# Side-chain variation in a nanobody directed at a bacterial oxidase-family protein

A phenylalanine projecting from a surface loop was the most distinctive residue of the site on the target, a bacterial pyridoxamine 5'-phosphate oxidase N-terminal domain-containing protein. The site also included a basic helix, a proline-rich loop and a hydrophobic strand. All structures and effects on binding described here were computed, not measured.

Target sequence: MDLLNHAARAALTAGHLAHLVTLDPDGAPQVSIVWTGLDADEIVTGHLFATKKVRNCERDPRVAISLETGGRNEMGLDNYLVVHGTARIQEGGAPELLQRLAAVYLGPGVPFPPMPDPPPGFVLRTSPTRVLGVGPWGV

Starting nanobody (VHH): QLQLVESGGGLVQAGGSMRLSCAASGSIIDDFMGWHRQAPGKQRELVAAIIEGNTYYDDSVKGRFTISRDNTKNTVYLQMNSLKVEDTAVYYCARIREVNMLADYWGQGTQVTVSS

A model of the two together, with the target as the first chain:
């Protein structure tokens, strides 16, 4: 089932910084700032190194992604989008994904990652299970 | 406020070794940390980074330089072996933001000069 409508897909690809929440081994939340993209129905994030967020998803795939999306509703409340989902880990592909996202987050033609021969890293692929927020998300 | 202070630079003969230190004013245990260098007339370039338990090295220093950290002292080190004249530069310690791998705090730098 496709939980992301057109507006949510646009928001997730528009270059807003997102908060990725993963679960530490003791169940505590871990929050980090990420760039997001979309491949079909999956939210994609790229990670050059096996950091805590990657290791957390290997153990427990439950994640949340939240972002402020710009604009306000008719009540004057700022719009935001929250997606709960499950992440799977793709080994490799991080530099290519991050270069694609850099065109949105940094501007066209900006080389990224800012190092020669970056590690192949990881792509987290999040399948949505619930969508929440204020805005035109159909929720 | 994070502050970074480099030390350990100086003059060294080609083939020699030198260890740079970067003392942080607070905990850096969760931070991405890096060493950059700027040679005369060149742009500042990332030389080595330590990201949790992961390390990155530029190809020009791989096998010769080692980045490490001591979290009890809030200090990052760069061990430089088999030094070459082309390693001559000002070396800067930096905190690197994970989201874009760009530095948001820099030290003042320490000069390394390698003589032949």

Numbering ran sequentially along each chain, without an antibody scheme. In the starting model, the binder's CDR2 residues Ile51, Asn54 and Tyr56 gathered around that phenylalanine, target Phe49, while CDR3 reached the strand and the proline-rich loop. Each variant was made from, and compared with, the best design so far, called the incumbent.

1. T55V, in CDR2, left predicted affinity about the same. Threonine only grazed target Phe49, as did the similarly shaped valine, which suggested that the hydroxyl group mattered little here. The starting design remained the incumbent.

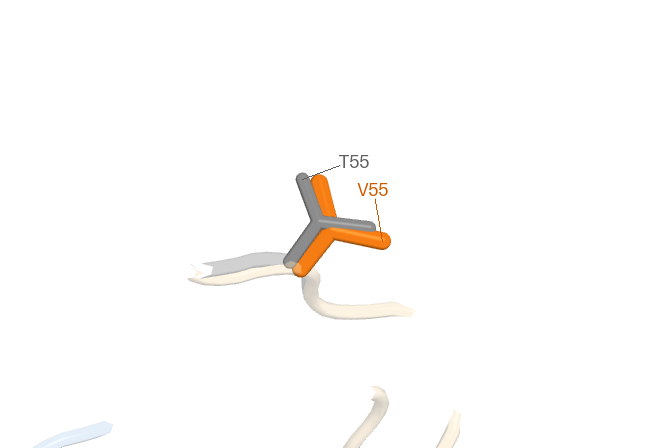
The T55V site, with no target residue near enough to draw; close-ups show the old side chain in gray, the new in orange and target residues in blue. These views use one predicted model apiece and draw its polar contacts as dashes; the text follows the consensus of the predictions, so the two can differ.

2. With Y56V, predicted affinity decreased. The binder's tyrosine had rested against target Phe49 and Met115 and formed a hydrogen bond to the backbone of Pro116. Valine kept only Met115, probably being too short to bridge the two loops as well. Binder Phe32 gained contact with Phe49, but the mutation was not retained.

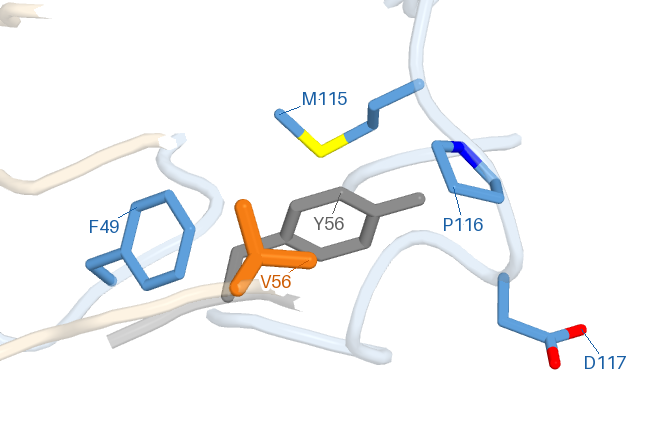
Y56V with target Phe49, Met115, Pro116 and Asp117.

3. The CDR3 mutation E98Q increased predicted affinity, and this variant became the incumbent. Glutamate had formed a salt bridge with target Lys53, which the neutral glutamine scarcely reached. Elsewhere, binder Phe32 settled against target Phe49 and binder Ile51 against Thr51, while binder Met101 left target Met115 and replaced Asn100 against target Phe112. The benefit may have come from this repacking, since losing a salt bridge would not itself explain it.

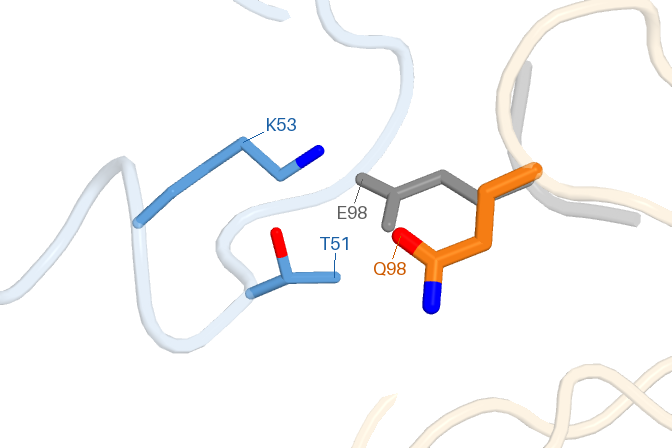
E98Q beside target Thr51 and Lys53.

4. Predicted affinity decreased sharply with N54S. In the incumbent, the binder's Asn54 lay against target Phe49 and hydrogen-bonded to the backbone of Ala50. Serine preserved the packing but lost the bond, presumably because its shorter side chain could not reach.

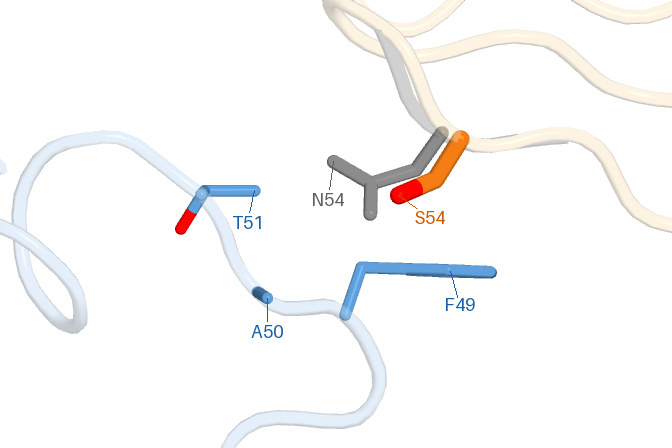
N54S with target Phe49, Ala50 and Thr51.

5. Y56F brought a decrease in predicted affinity. The phenylalanine ring still met target Phe49 and Met115 and also reached Pro119, but the hydrogen bond to the Pro116 backbone disappeared. Because only the hydroxyl group had been removed, it appeared to contribute something in this design that ring packing could not replace.

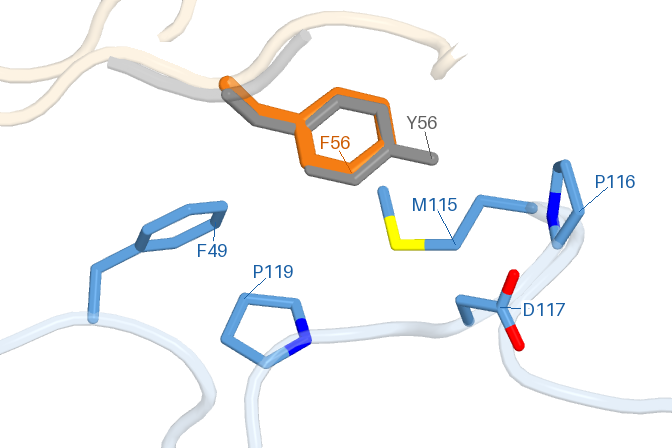
Y56F among target Phe49, Met115, Pro116, Asp117 and Pro119.

6. A large decrease in predicted affinity followed N54R. Asparagine had fitted against target Phe49 and Ala50, whereas the arginine variant could not be placed reliably on the target. A long, charged side chain may have been hard to accommodate beside this loop, although no dependable contacts were available to confirm it.

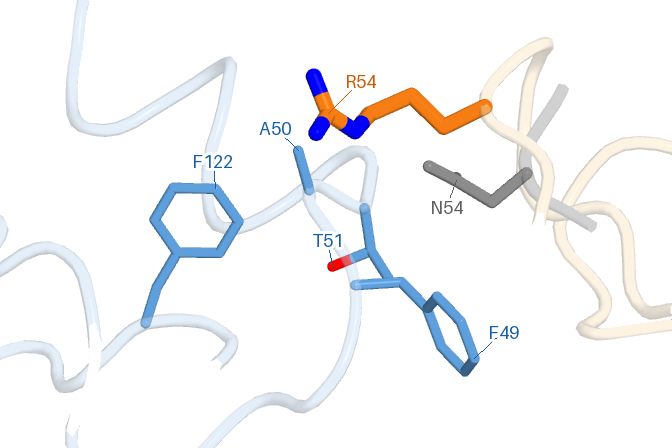
N54R shown with target Phe49, Ala50, Thr51 and Phe122.

7. Together, F32M in CDR1 and M101I in CDR3 left predicted affinity essentially unchanged. Methionine took over the contact with target Phe49, and isoleucine maintained those with target Leu48, Phe112 and Pro114. Both positions seemed to tolerate another hydrophobic side chain, though opposing effects could have cancelled. The incumbent was kept.

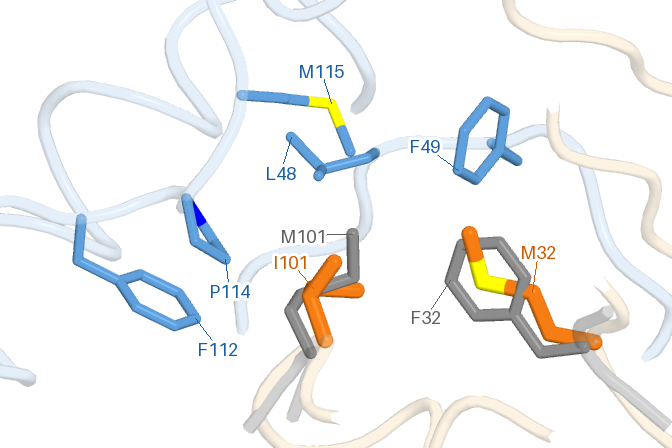
F32M and M101I with target Leu48, Phe49, Phe112, Pro114 and Met115.

8. Predicted affinity increased when F32L was combined with N100D, and both were carried forward. Leucine lay against target Phe49 as phenylalanine had, and aspartate, like asparagine, only brushed target Trp35 and Phe112. Binder Val99 lost its contact with target Val34. These contacts did not explain the gain, and neither mutation could be credited alone.

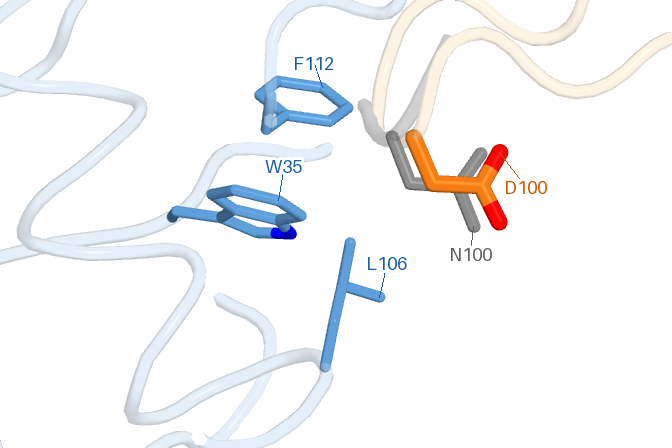
N100D near target Trp35, Leu106 and Phe112.

9. The pair Y56W and Q98P decreased predicted affinity. Tryptophan retained tyrosine's packing against target Phe49, Met115 and Pro119, but bonded to the backbone of Asp117 instead of Pro116. Proline gave up glutamine's marginal contact with target Lys53. Either the bulkier ring or proline's restriction of the CDR3 backbone could have been responsible.

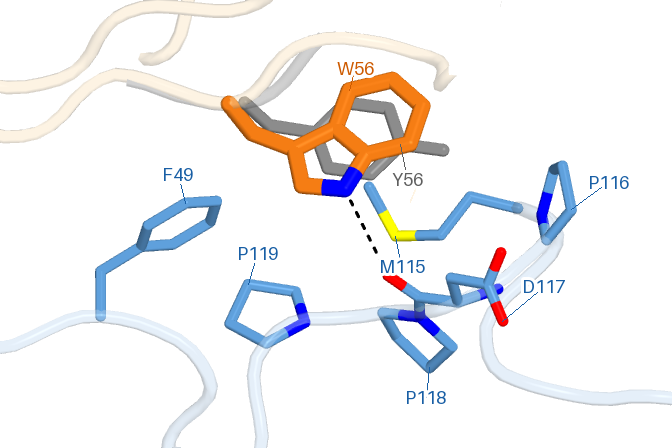
Y56W with target Phe49 and the loop from Met115 to Pro119.

10. For Y56V with V99I, predicted affinity decreased. Valine at position 56 touched target Phe49 and Pro119 but lost Met115 and the bond to Pro116. Isoleucine at position 99 kept target Ile33 and Trp35 and added Leu17 and Val34. Since Y56V had been unfavorable alone, it was the likelier cause, and the broader CDR3 packing evidently did not compensate.

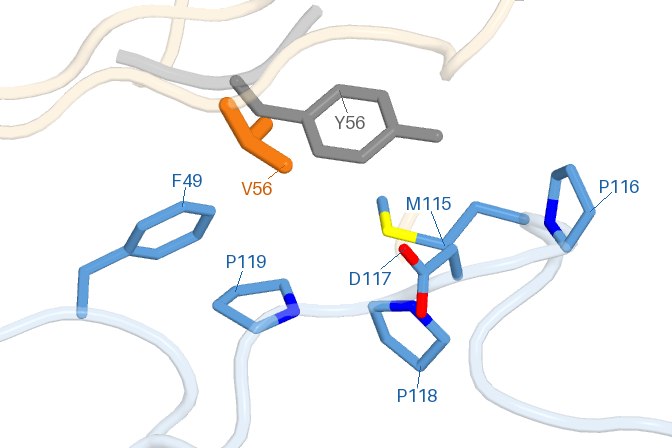
Y56V beside target Phe49 and residues Met115 to Pro119.

11. Combining N54S and Y56N produced a decrease in predicted affinity. Serine lost both packing and hydrogen bonding with target Ala50, while the new asparagine lost target Met115 and bonded to the Asp117 backbone in place of Pro116. Binder Asp59 gained packing and a backbone hydrogen bond with Asp117, but binder Asp58 brought a like charge close to it. The decline was milder than for N54S alone, perhaps owing to the new contacts, although the incumbents also differed.

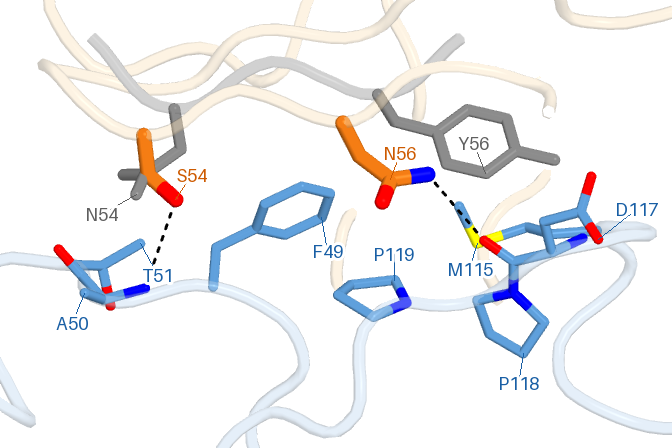
N54S and Y56N with target Phe49, Ala50, Met115, Asp117 and Pro119.

12. The variant carrying E52Y and D58V showed decreased predicted affinity. The binder's Glu52 had formed a salt bridge with target Arg55 and a hydrogen bond to the Lys52 backbone; tyrosine offered only packing, against Thr51, Lys52 and Arg55. Valine moved into contact with target Pro116 and binder Met101 with Met115, while binder Asn54 lost Phe49. The missing polar interactions at the basic helix were a plausible cause, but were not tested separately.

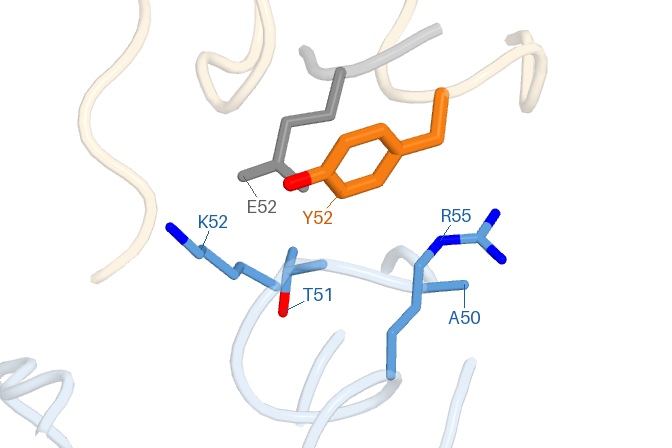
E52Y with target Ala50, Thr51, Lys52 and Arg55.

13. When I51W accompanied E52Y, predicted affinity decreased greatly. Binder Ile51 had nestled against target Phe49 and Thr51, next to the polar interactions of Glu52, but the variant yielded no trustworthy bound arrangement. Two adjacent large aromatic residues may have crowded this part of the site.

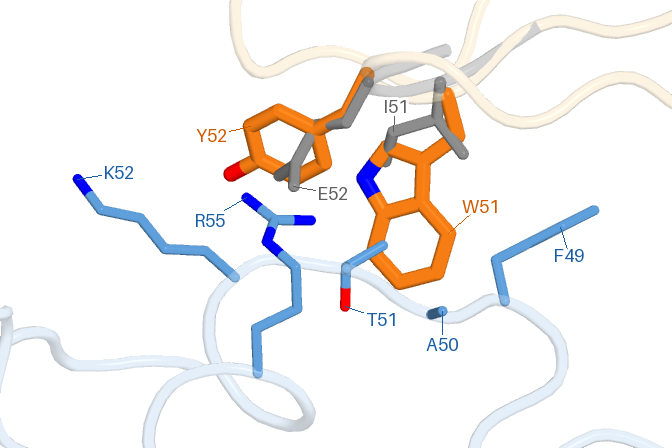
I51W and E52Y, laid onto the earlier design's pose, with target Phe49, Thr51, Lys52 and Arg55.

14. N54Y and D58E together caused a steep decrease in predicted affinity. Tyrosine retained packing and a backbone hydrogen bond with target Ala50 but no longer met Phe49. Glutamate, like aspartate before it, hardly touched target Pro116. The contacts therefore pointed to position 54, without isolating it.

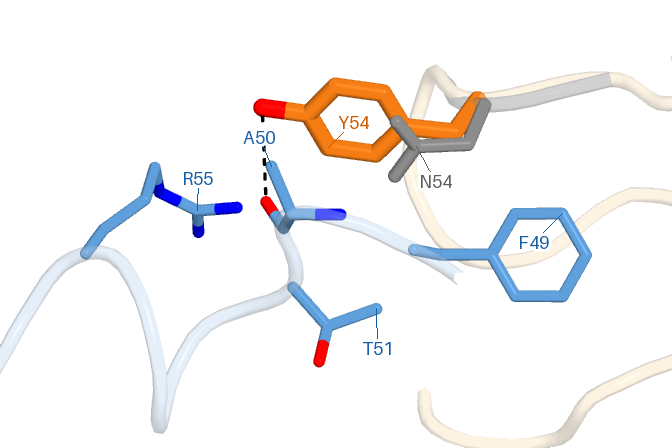
N54Y near target Phe49, Ala50, Thr51 and Arg55.

15. With Q98E and L102R, predicted affinity increased, giving a new incumbent. The restored glutamate re-formed its salt bridge with target Lys53, binder Val99 regained target Val34, and binder Met101 regained Met115. Neither leucine nor arginine at position 102 made a persistent target contact in this comparison. Glutamine had outperformed glutamate in variant 3, so the salt bridge alone was an insufficient explanation; the arginine or the intervening mutations may have altered how CDR3 sat.

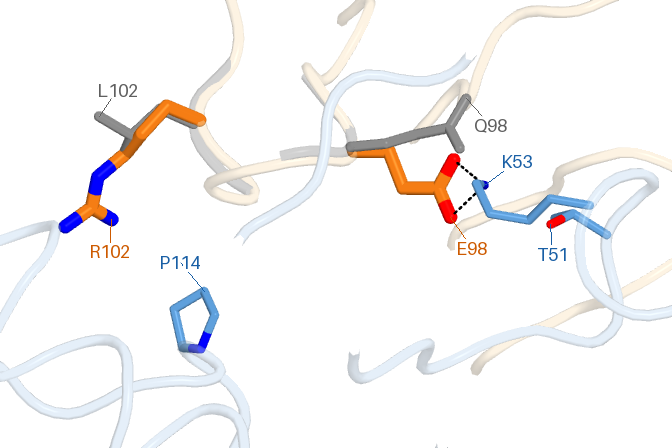
Q98E and L102R with target Thr51, Lys53 and Pro114.

16. Predicted affinity decreased markedly with N54E and V99I. Glutamate held on to target Ala50 but lost Phe49, and isoleucine kept target Trp35 while losing Ile33 and Val34. Binder Glu52 also lost target Thr51 and its bond to Lys52, and binder Met101 lost Phe112. Gains elsewhere, including a bond from binder Tyr56 to target Pro116, did not offset this. The result resembled other replacements of Asn54, although V99I may have contributed.

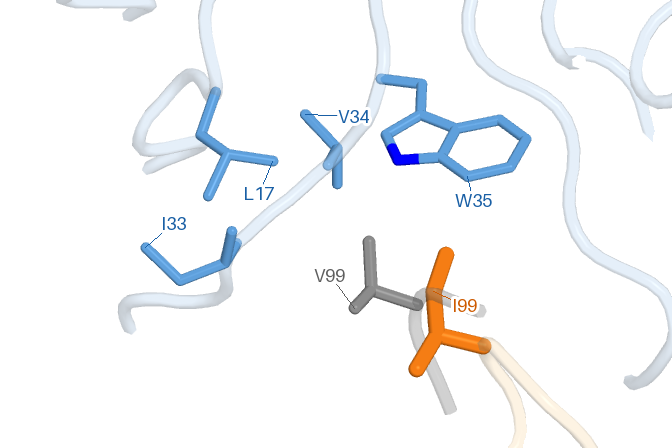
V99I among target Leu17, Ile33, Val34 and Trp35.

Variant 15 was the best design overall, with a confidently modelled interface and a large increase in predicted affinity over the start. It carried F32L, N100D and L102R, position 98 having returned to glutamate.

Final sequence: QLQLVESGGGLVQAGGSMRLSCAASGSIIDDLMGWHRQAPGKQRELVAAIIEGNTYYDDSVKGRFTISRDNTKNTVYLQMNSLKVEDTAVYYCARIREVDMRADYWGQGTQVTVSS

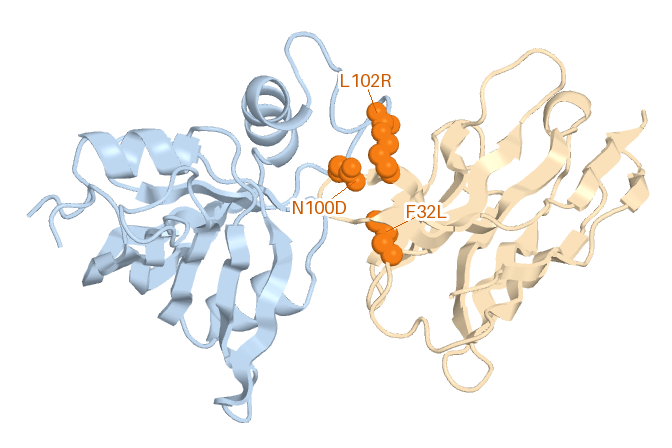
The whole final complex, with the target in pale blue, the binder in pale orange and side chains that differ from the start as orange spheres.

Taken together, the predictions favored a binder that enclosed target Phe49 with residues 32, 51, 54 and 56. Position 54 called for asparagine, the only residue tried there that both packed against Phe49 and bonded to the Ala50 backbone. Position 56 favored tyrosine, whose ring spanned Phe49 and the proline-rich loop, although its bond to Pro116 was absent from the final model. Moderately sized hydrophobic residues suited positions 32 and 51, and glutamate at 52 complemented target Arg55.

In CDR3, the favored design placed valine at 99 against target Ile33, Val34 and Trp35, and a hydrophobic side chain at 101 against Leu48, Phe112 and Pro114. The preference at 98 appeared to depend on context, and binder Asp100 and Arg102 were supported only as members of pairs. The predictions argued against replacing Asn54 or Tyr56, and against combinations that put bulky aromatics at 51 and 52 or proline at 98.